# Designing a minibinder against a bacterial N-acetyltransferase

Target, probable N-acetyltransferase 14: MLTFECISQFPRGTLADHLADAYSFSADCRTYWAQDWREYDDFFFAHPRIADRCGFVTVLDGMPVGHITWDPRSAPDLVILGHNCIRTAYKGQGLGKAQLQEAIRRIRMTGARRITVTTNALLLPAQRNYEGAGFIRQGERENTETPFAGSYIDYELML

Starting binder: MRRRRFSEEEAARYFAYYRFLILFGGGHITPEQRRRRREARRFLRRRGNEDEAIDAFVRYLNRII

Predicted complex (target, then binder):
């Protein structure tokens, strides 16, 4: 049974742990972003009303398997997707697609006109999920200074 | 006597914008975003305003959600 639950129901550290797991393929990436992920987790757990309105945790059969968040500051014109990850052990089961569709449904209900997201050229499954949900590739930007070497890929979904 | 200053609101928006973008956007920030974050953060720290900037950001978000 797949459900989408309030972030505030989970232990502090849950979001940072999901991100560290999502980058389990690269110690350099984990080292580079560990502090950013800790601050992110700290912020959301310190402000549960914001967390519960701007994201959720995806739960499969009682197990937290991933999460997604979004930035509403330019609403209703634009909502920007934030972190969007599924734990490595649960990849390949359509959960990333289901998580994204639920986020889009919630954002649409707020009256937002469009959603954007930026991903990495090396993250092919994420690109397929965005394109499969109707996002249109807007462009590519050079990335020469992070340990994750792929270009940035920008997507937009008109709602 | 005369110094270039961010207004408290401007500084709060710059810091919160880039920190919030980092906290919400993708799995990383661009080098340009990191640079702008560092500049804003240094400004707020020199003025002793970092905690106030975070508080202003939280109040803003709670108002719009």
């Amino acid at each position: 049974m797949l459900t989408f639950e309030c972030i505030s129901q989970f232990p502090r550290g849950t979001l940072a742990d999901h991100l560290a797991d999502a980058y389990s393929f690269s110690a350099d990436c984990r080292t580079y972003w560990a502090q950013d992920w800790r601050e992110y987790d700290d912020f959301f757990f310190a402000h549960p009303r914001i967390a519960d309105r701007c994201g959720f945790v995806t739960v499969l059969d009682g197990m937290p398997v991933g999460h997604i968040t979004w930035d509403p500051r330019s609403a209703p014109d634009l909502v920007i997707l934030g972190h969007n990850c599924i734990r490595t052990a649960y990849k390949g089961q359509g959960l990333g697609k289901a998580q994204l569709q639920e986020a889009i449904r919630r954002i649409r209900m707020t009256g937002a006109r469009r959603i954007t997201v930026t991903t990495n050229a090396l993250l092919l499954p994420a690109q397929r999920n965005y394109e499969g949900a109707g996002f249109i590739r807007q462009g590519e930007r050079e990335n020469t200074e992070t340990p994750f070497a792929g270009s940035y890929i920008d997507y937009e979904l008109m709602l | 006597m005369r110094r270039r200053r961010f207004s408290e609101e401007e500084a709060a928006r710059y810091f919160a914008y880039y920190r919030f973008l980092i906290l919400f956007g993708g799995g990383h920030i661009t080098p340009e975003q990191r640079r702008r974050r560092r500049e804003a953060r240094r400004f707020l720290r020199r003025r002793g305003n970092e905690d106030e900037a975070i508080d202003a950001f939280v109040r803003y978000l709670n108002r719009i959600i």

All structures and binding effects here are computed rather than measured, so they may be mistaken.

## The binder's third helix and C-terminus

The first variant combined L21F, V58A and L61E, and it ranked far lower than the starting design. In the third helix, binder V58 had rested against target H47, and binder L61 against target F43, I50 and R73. Binder L21, in the first helix, had only grazed the target. The variant could not be placed reliably. A charged glutamate beside F43 and I50 was a plausible liability, although the three substitutions were not separated.

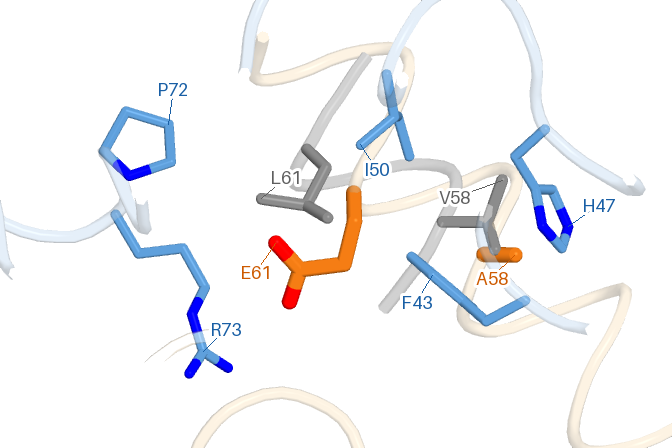
L61E and V58A, with old side chains in gray, new ones in orange, and target F43, H47, I50, P72 and R73 in blue. Dashes in these pictures mark polar contacts in a single prediction; some don't hold up in repeat predictions, and the text doesn't count them.

L61I alone was predicted to leave binding about the same. The isoleucine still met target I50 and R73, while exchanging F43 for P72. This site apparently tolerated a change of shape in a nonpolar side chain of equal size. The binder kept L61.

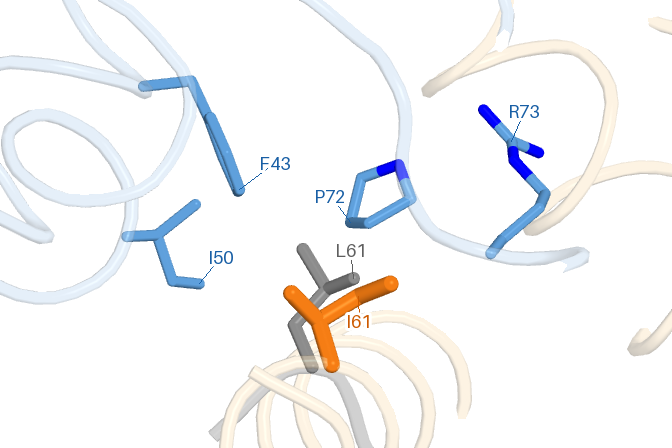
L61I with target F43, I50, P72 and R73.

Together, N62F, I64A and I65L underperformed in silico. Binder N62 had hydrogen-bonded to target R49, binder I64 had leaned on target P72 and R73, and the terminal I65 had touched target R49, I50, R53 and P72. No dependable binding geometry emerged. Phenylalanine cannot make asparagine's side-chain hydrogen bonds, and alanine covers less surface than isoleucine, so either loss could have mattered.

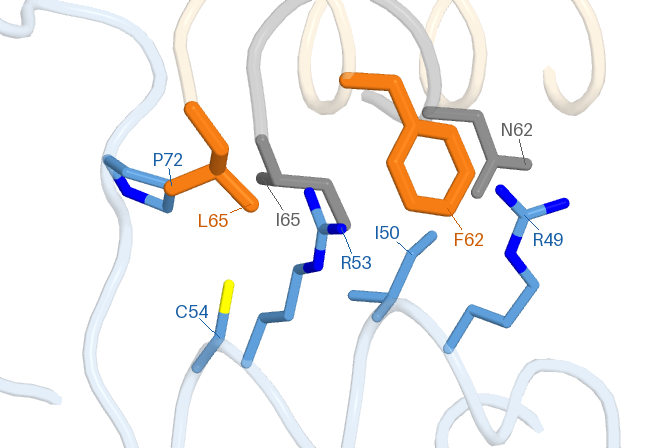
I65L and N62F with target R49, I50, R53, C54 and P72.

## The first helix and the loop after it

F20R, in the first helix, was expected to hurt. Binder F20 had made only glancing contact with target R73, and the variant's position on the target was uncertain. Repulsion between the two arginines was one possible reason, but so light a contact explained little.

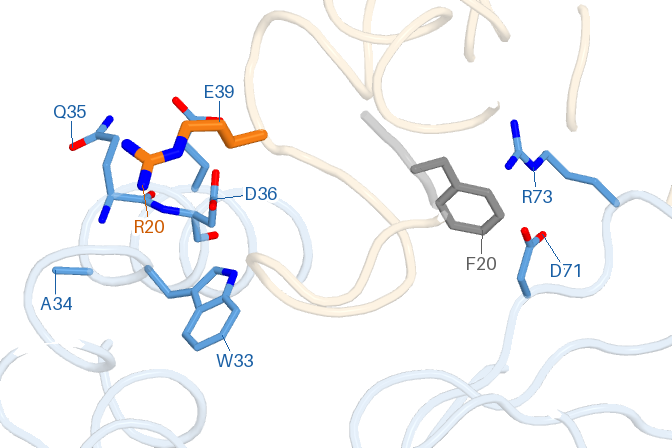
F20R, with the variant laid onto the earlier design's pose, near target W33, D36, E39, D71 and R73.

The variant with A12K, H28N and V58A outperformed the starting design in silico. In the binder's loop, H28 had touched target W33 and Y152, whereas N28 met target T118, R141 and Y152. The smaller A58 kept target H47 and added F43, and position 12 made no lasting contact in either form. Elsewhere, binder F20 gained target F43 and a backbone hydrogen bond to R73, while binder R34 and R37 each lost a salt bridge. The benefit could not be assigned to one substitution, and all three were carried forward.

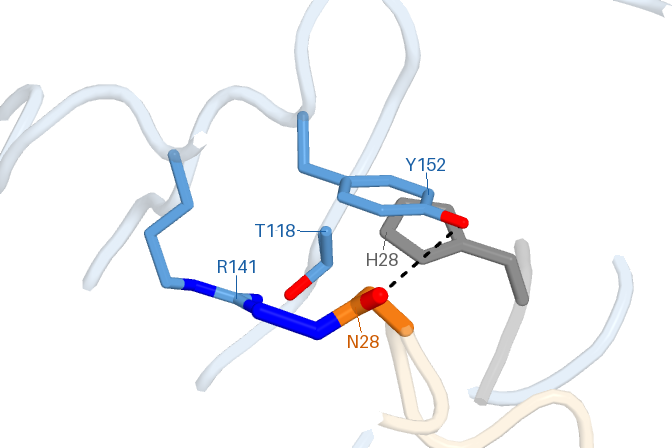
H28N, with the old binder laid onto the new pose, beside target T118, R141 and Y152.

## The contacts around target R49 and F43

Combining I29F, F57V and N62D was predicted to diminish binding relative to the best design so far. Binder D62 formed a salt bridge with target R49 in place of asparagine's side-chain hydrogen bond, a sensible pairing of charges. However, binder V57 lost the contact that F57 had made with target R73, and F29 in the loop merely brushed target Y152. Binder F20 also lost its backbone hydrogen bond to R73.

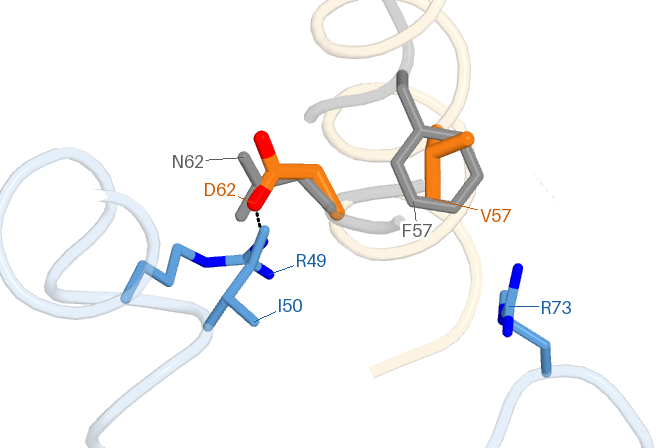
N62D and F57V with target R49, I50 and R73.

The next variant joined R37Y to F57V and N62D, and it ranked higher. Binder D62 again paired with target R49, but this time V57 lay against target F43. Binder F20 extended its contacts to target F44 and D71. Position 37, in the second helix, had no persistent contact as arginine or tyrosine. Since the last two variants shared F57V and N62D, their difference traced to I29F, R37Y or both, though the contacts did not reveal how. This became the best design so far.

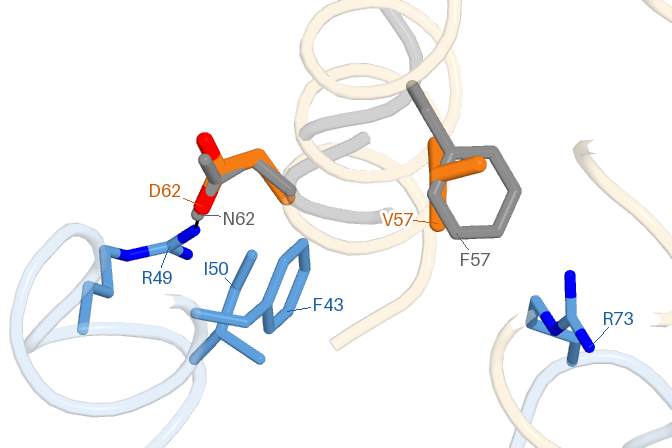
N62D and F57V with target F43, R49, I50 and R73.

## The pocket around target Y40, F44 and W70

Y17F, F24A and I65H together were expected to hurt badly. Binder F24, in the first helix, had nestled among target Y40, F44, W70, D71, L81 and G82. Binder Y17 had made a backbone hydrogen bond to target R73, and binder I65 had covered target R49, I50 and R53. The variant yielded no trustworthy placement. Emptying an aromatic pocket by shrinking F24 was a likely cause, but the other substitutions may have contributed.

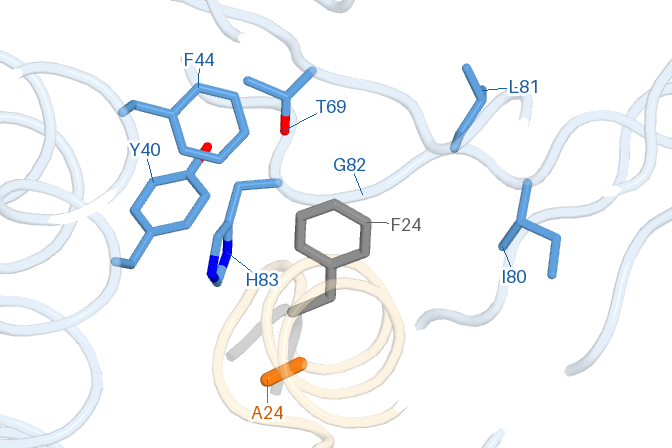
F24A with target Y40, F44, L81, G82 and H83.

A variant carrying L21Y, D62M and I64W also ranked far lower. The bulky W64 reached target P72 and A75 as well as R73, but the neutral M62 gave up the salt bridge to target R49, and Y21 found no stable partner. The binder's first helix lost backbone hydrogen bonds to target R73, along with the contact between its F20 and target F43. Wider contact at one position evidently did not offset the other changes.

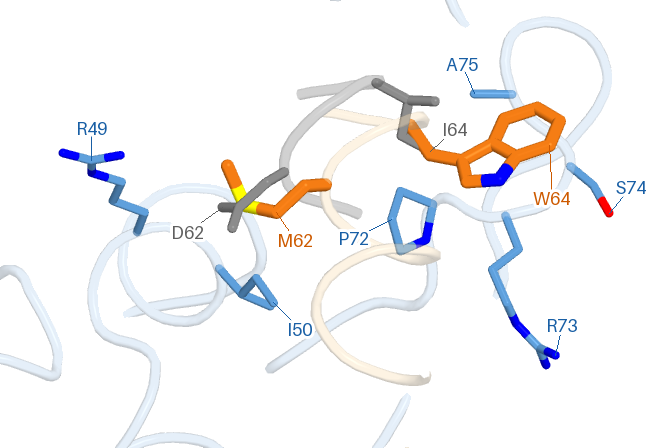
I64W and D62M with target R49, I50, P72, R73 and A75.

With L23S, G25N and R34M, the binder underperformed in silico. The short, polar S23 kept a backbone hydrogen bond to target H83 but lost leucine's contacts with target D36, E39 and Y40. Binder N25 settled against target G82, while M34 could not replace arginine's salt bridge to target E145. Lost packing and lost charge pairing were both reasonable explanations.

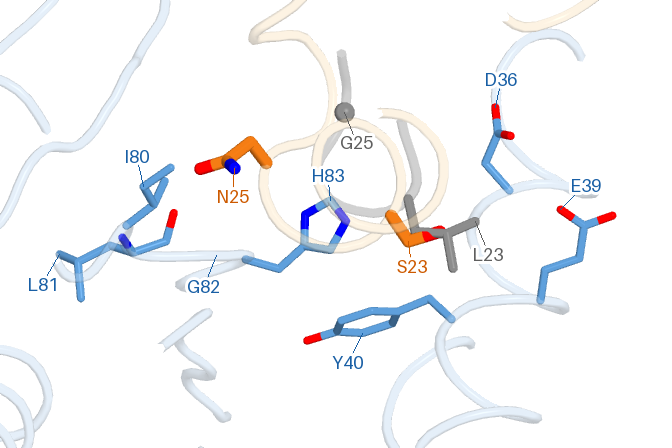
L23S and G25N with target D36, E39, Y40, G82 and H83.

The set F20W, F24Y and R34N was predicted to diminish binding. Despite its larger ring, binder W20 kept only target F43 and R73, losing F44 and D71. Binder Y24 stayed in the pocket and gained backbone hydrogen bonds with target H83, but no longer touched L81. Binder N34 lost the salt bridge to target E145. Larger aromatics did not appear to fit better, although their effect was entangled with that lost charge.

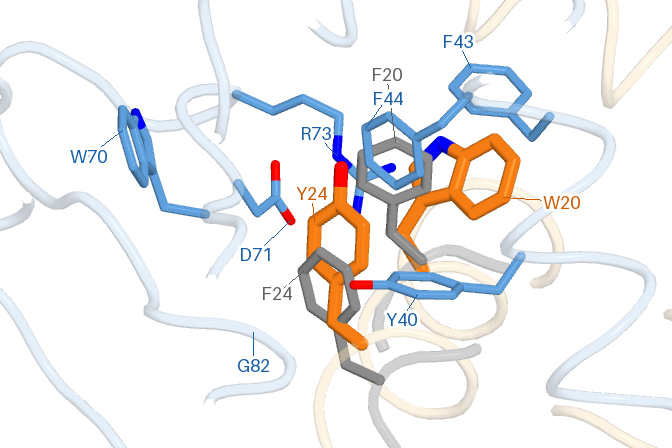
F24Y and F20W with target Y40, F43, F44, W70, D71, R73 and G82.

## The acidic patch at target D36 and E39

G27N, R41K and I65L ranked lower as a group. Binder N27 retained the loop's backbone hydrogen bond to target R141 and added contacts with T118 and Y152. Binder L65 exchanged target R49 for C54 and P72 and lost a backbone hydrogen bond to R53. In the second helix, binder K41 dropped the salt bridge that R41 had made with target E39.

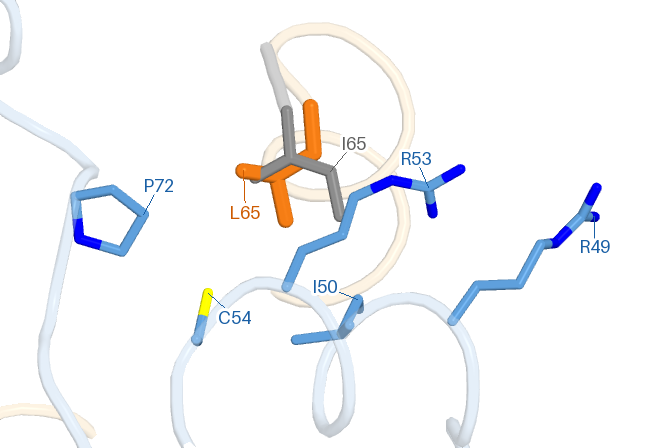
I65L with target R49, I50, R53, C54 and P72.

On its own, R41K was expected to hurt. Here the lysine preserved the salt bridge to target E39, yet binder F20 lost target F44 and binder F24 lost target L81, as in the previous variant. Positive charge alone thus seemed insufficient. Arginine's longer, flatter side chain may have supported a better fit, but the contacts left the mechanism open.

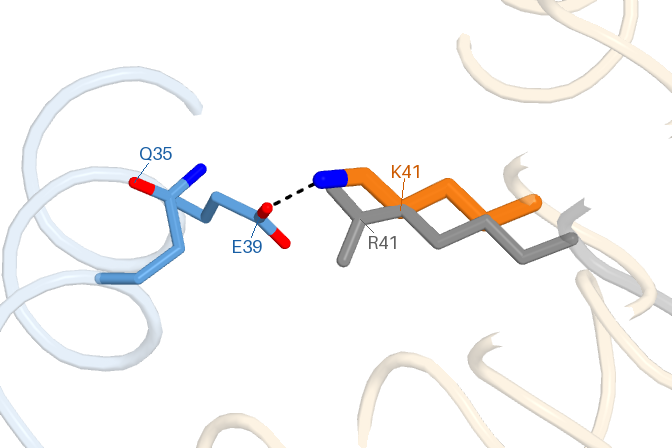
R41K with target Q35 and E39.

The combination of F20R, R41Y and Y60M underperformed severely in silico, and no credible arrangement of the complex was found. It put a charge where binder F20 had met target F43, F44, D71 and R73. It also removed the arginine paired with target E39 and the ring of binder Y60, which had lain against target R73. The result agreed with the earlier single substitutions at positions 20 and 41.

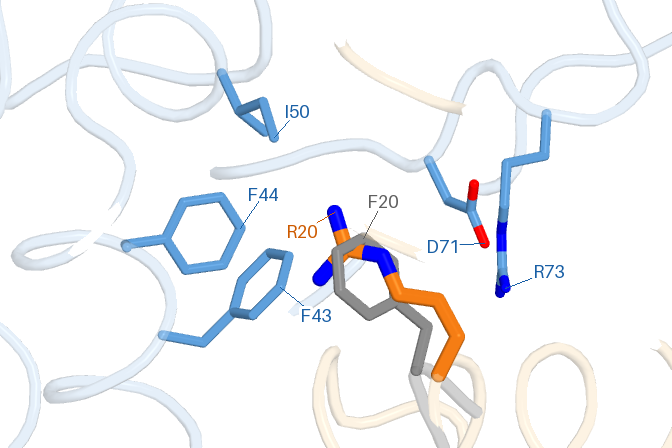
F20R with target F43, F44, I50, D71 and R73.

R19Q, L21M and I22R, all in the first helix, were predicted to diminish binding sharply. Binder R22 formed salt bridges with target D36 and E39, while Q19 lost arginine's bridge to E39 and M21 only skimmed the target. Binder F24 lost target L81, and binder V57 lost target F43. New salt bridges were therefore no guarantee of a better ranking.

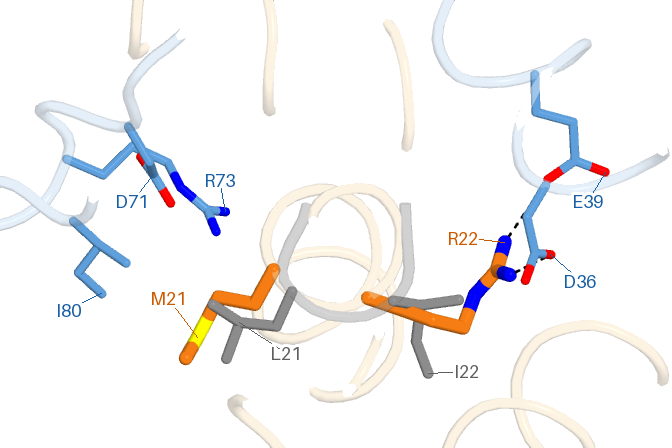
I22R and L21M with target D36, E39, D71, R73 and I80.

R19L alone was predicted to boost binding. Binder position 19 exchanged its salt bridge with target E39 for nonpolar contact with target F43, and the binder shifted. Its I22 now pressed against target D36 and Y40, and its L23 against F43. Binder F20 left F43, and the backbone hydrogen bonds from binder A16 and Y17 to target R73 disappeared. Leucine probably helped by covering the aromatic ring, something glutamine had not done. The substitution was kept.

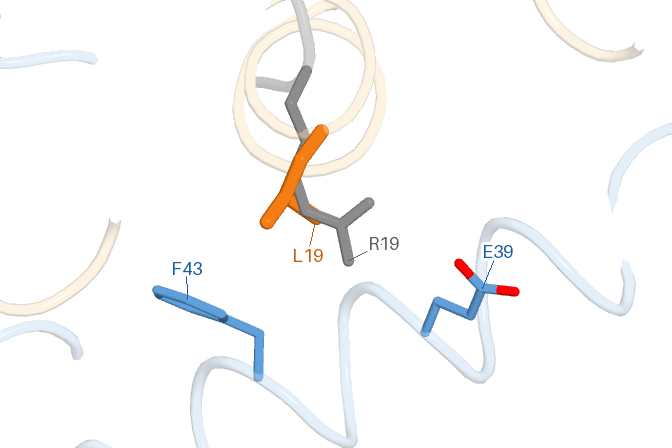
R19L with target E39 and F43.

## The whole interface

The best design overall carried A12K, R19L, H28N, R37Y, F57V, V58A and N62D. It ranked far higher than the start, and its interface was modelled with confidence.

Final binder: MRRRRFSEEEAKRYFAYYLFLILFGGGNITPEQRRRYREARRFLRRRGNEDEAIDAVARYLDRII

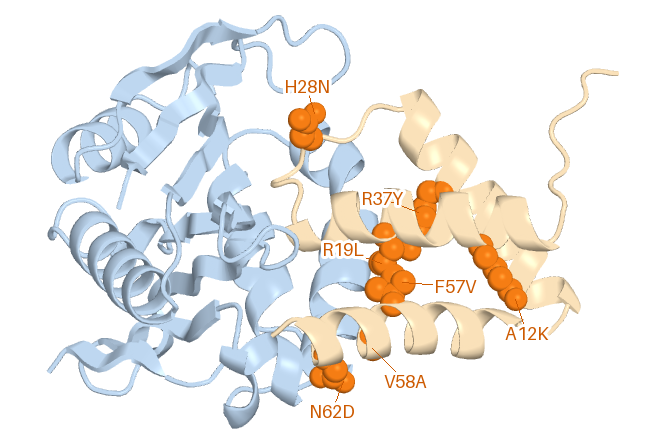
The final complex, with the target in pale blue, the binder in pale orange, and side chains that differ from the start as orange spheres.

The predictions favored a nonpolar core around target F43, formed by binder L19, L23, I54, V57, A58 and L61, with isoleucine tolerated at 61. They favored phenylalanine at binder position 20, beside target R73, and at 24, against target F44 and W70. Near the C-terminus, the preferred design placed I64 and I65 on target P72 and paired D62 with target R49. At the polar edge, binder arginines 34, 38 and 41 met target D36 and E39, and binder N28 hydrogen-bonded to target Y152.

The clearest things to avoid were arginine at binder position 20 and lysine at 41, each of which ranked lower alone. Evidence from combined substitutions also argued against shrinking L23 or F24, charging position 61, and neutralizing R34 or D62. Overall, the predictions favored snug nonpolar packing in the core and well-placed complementary charges around it.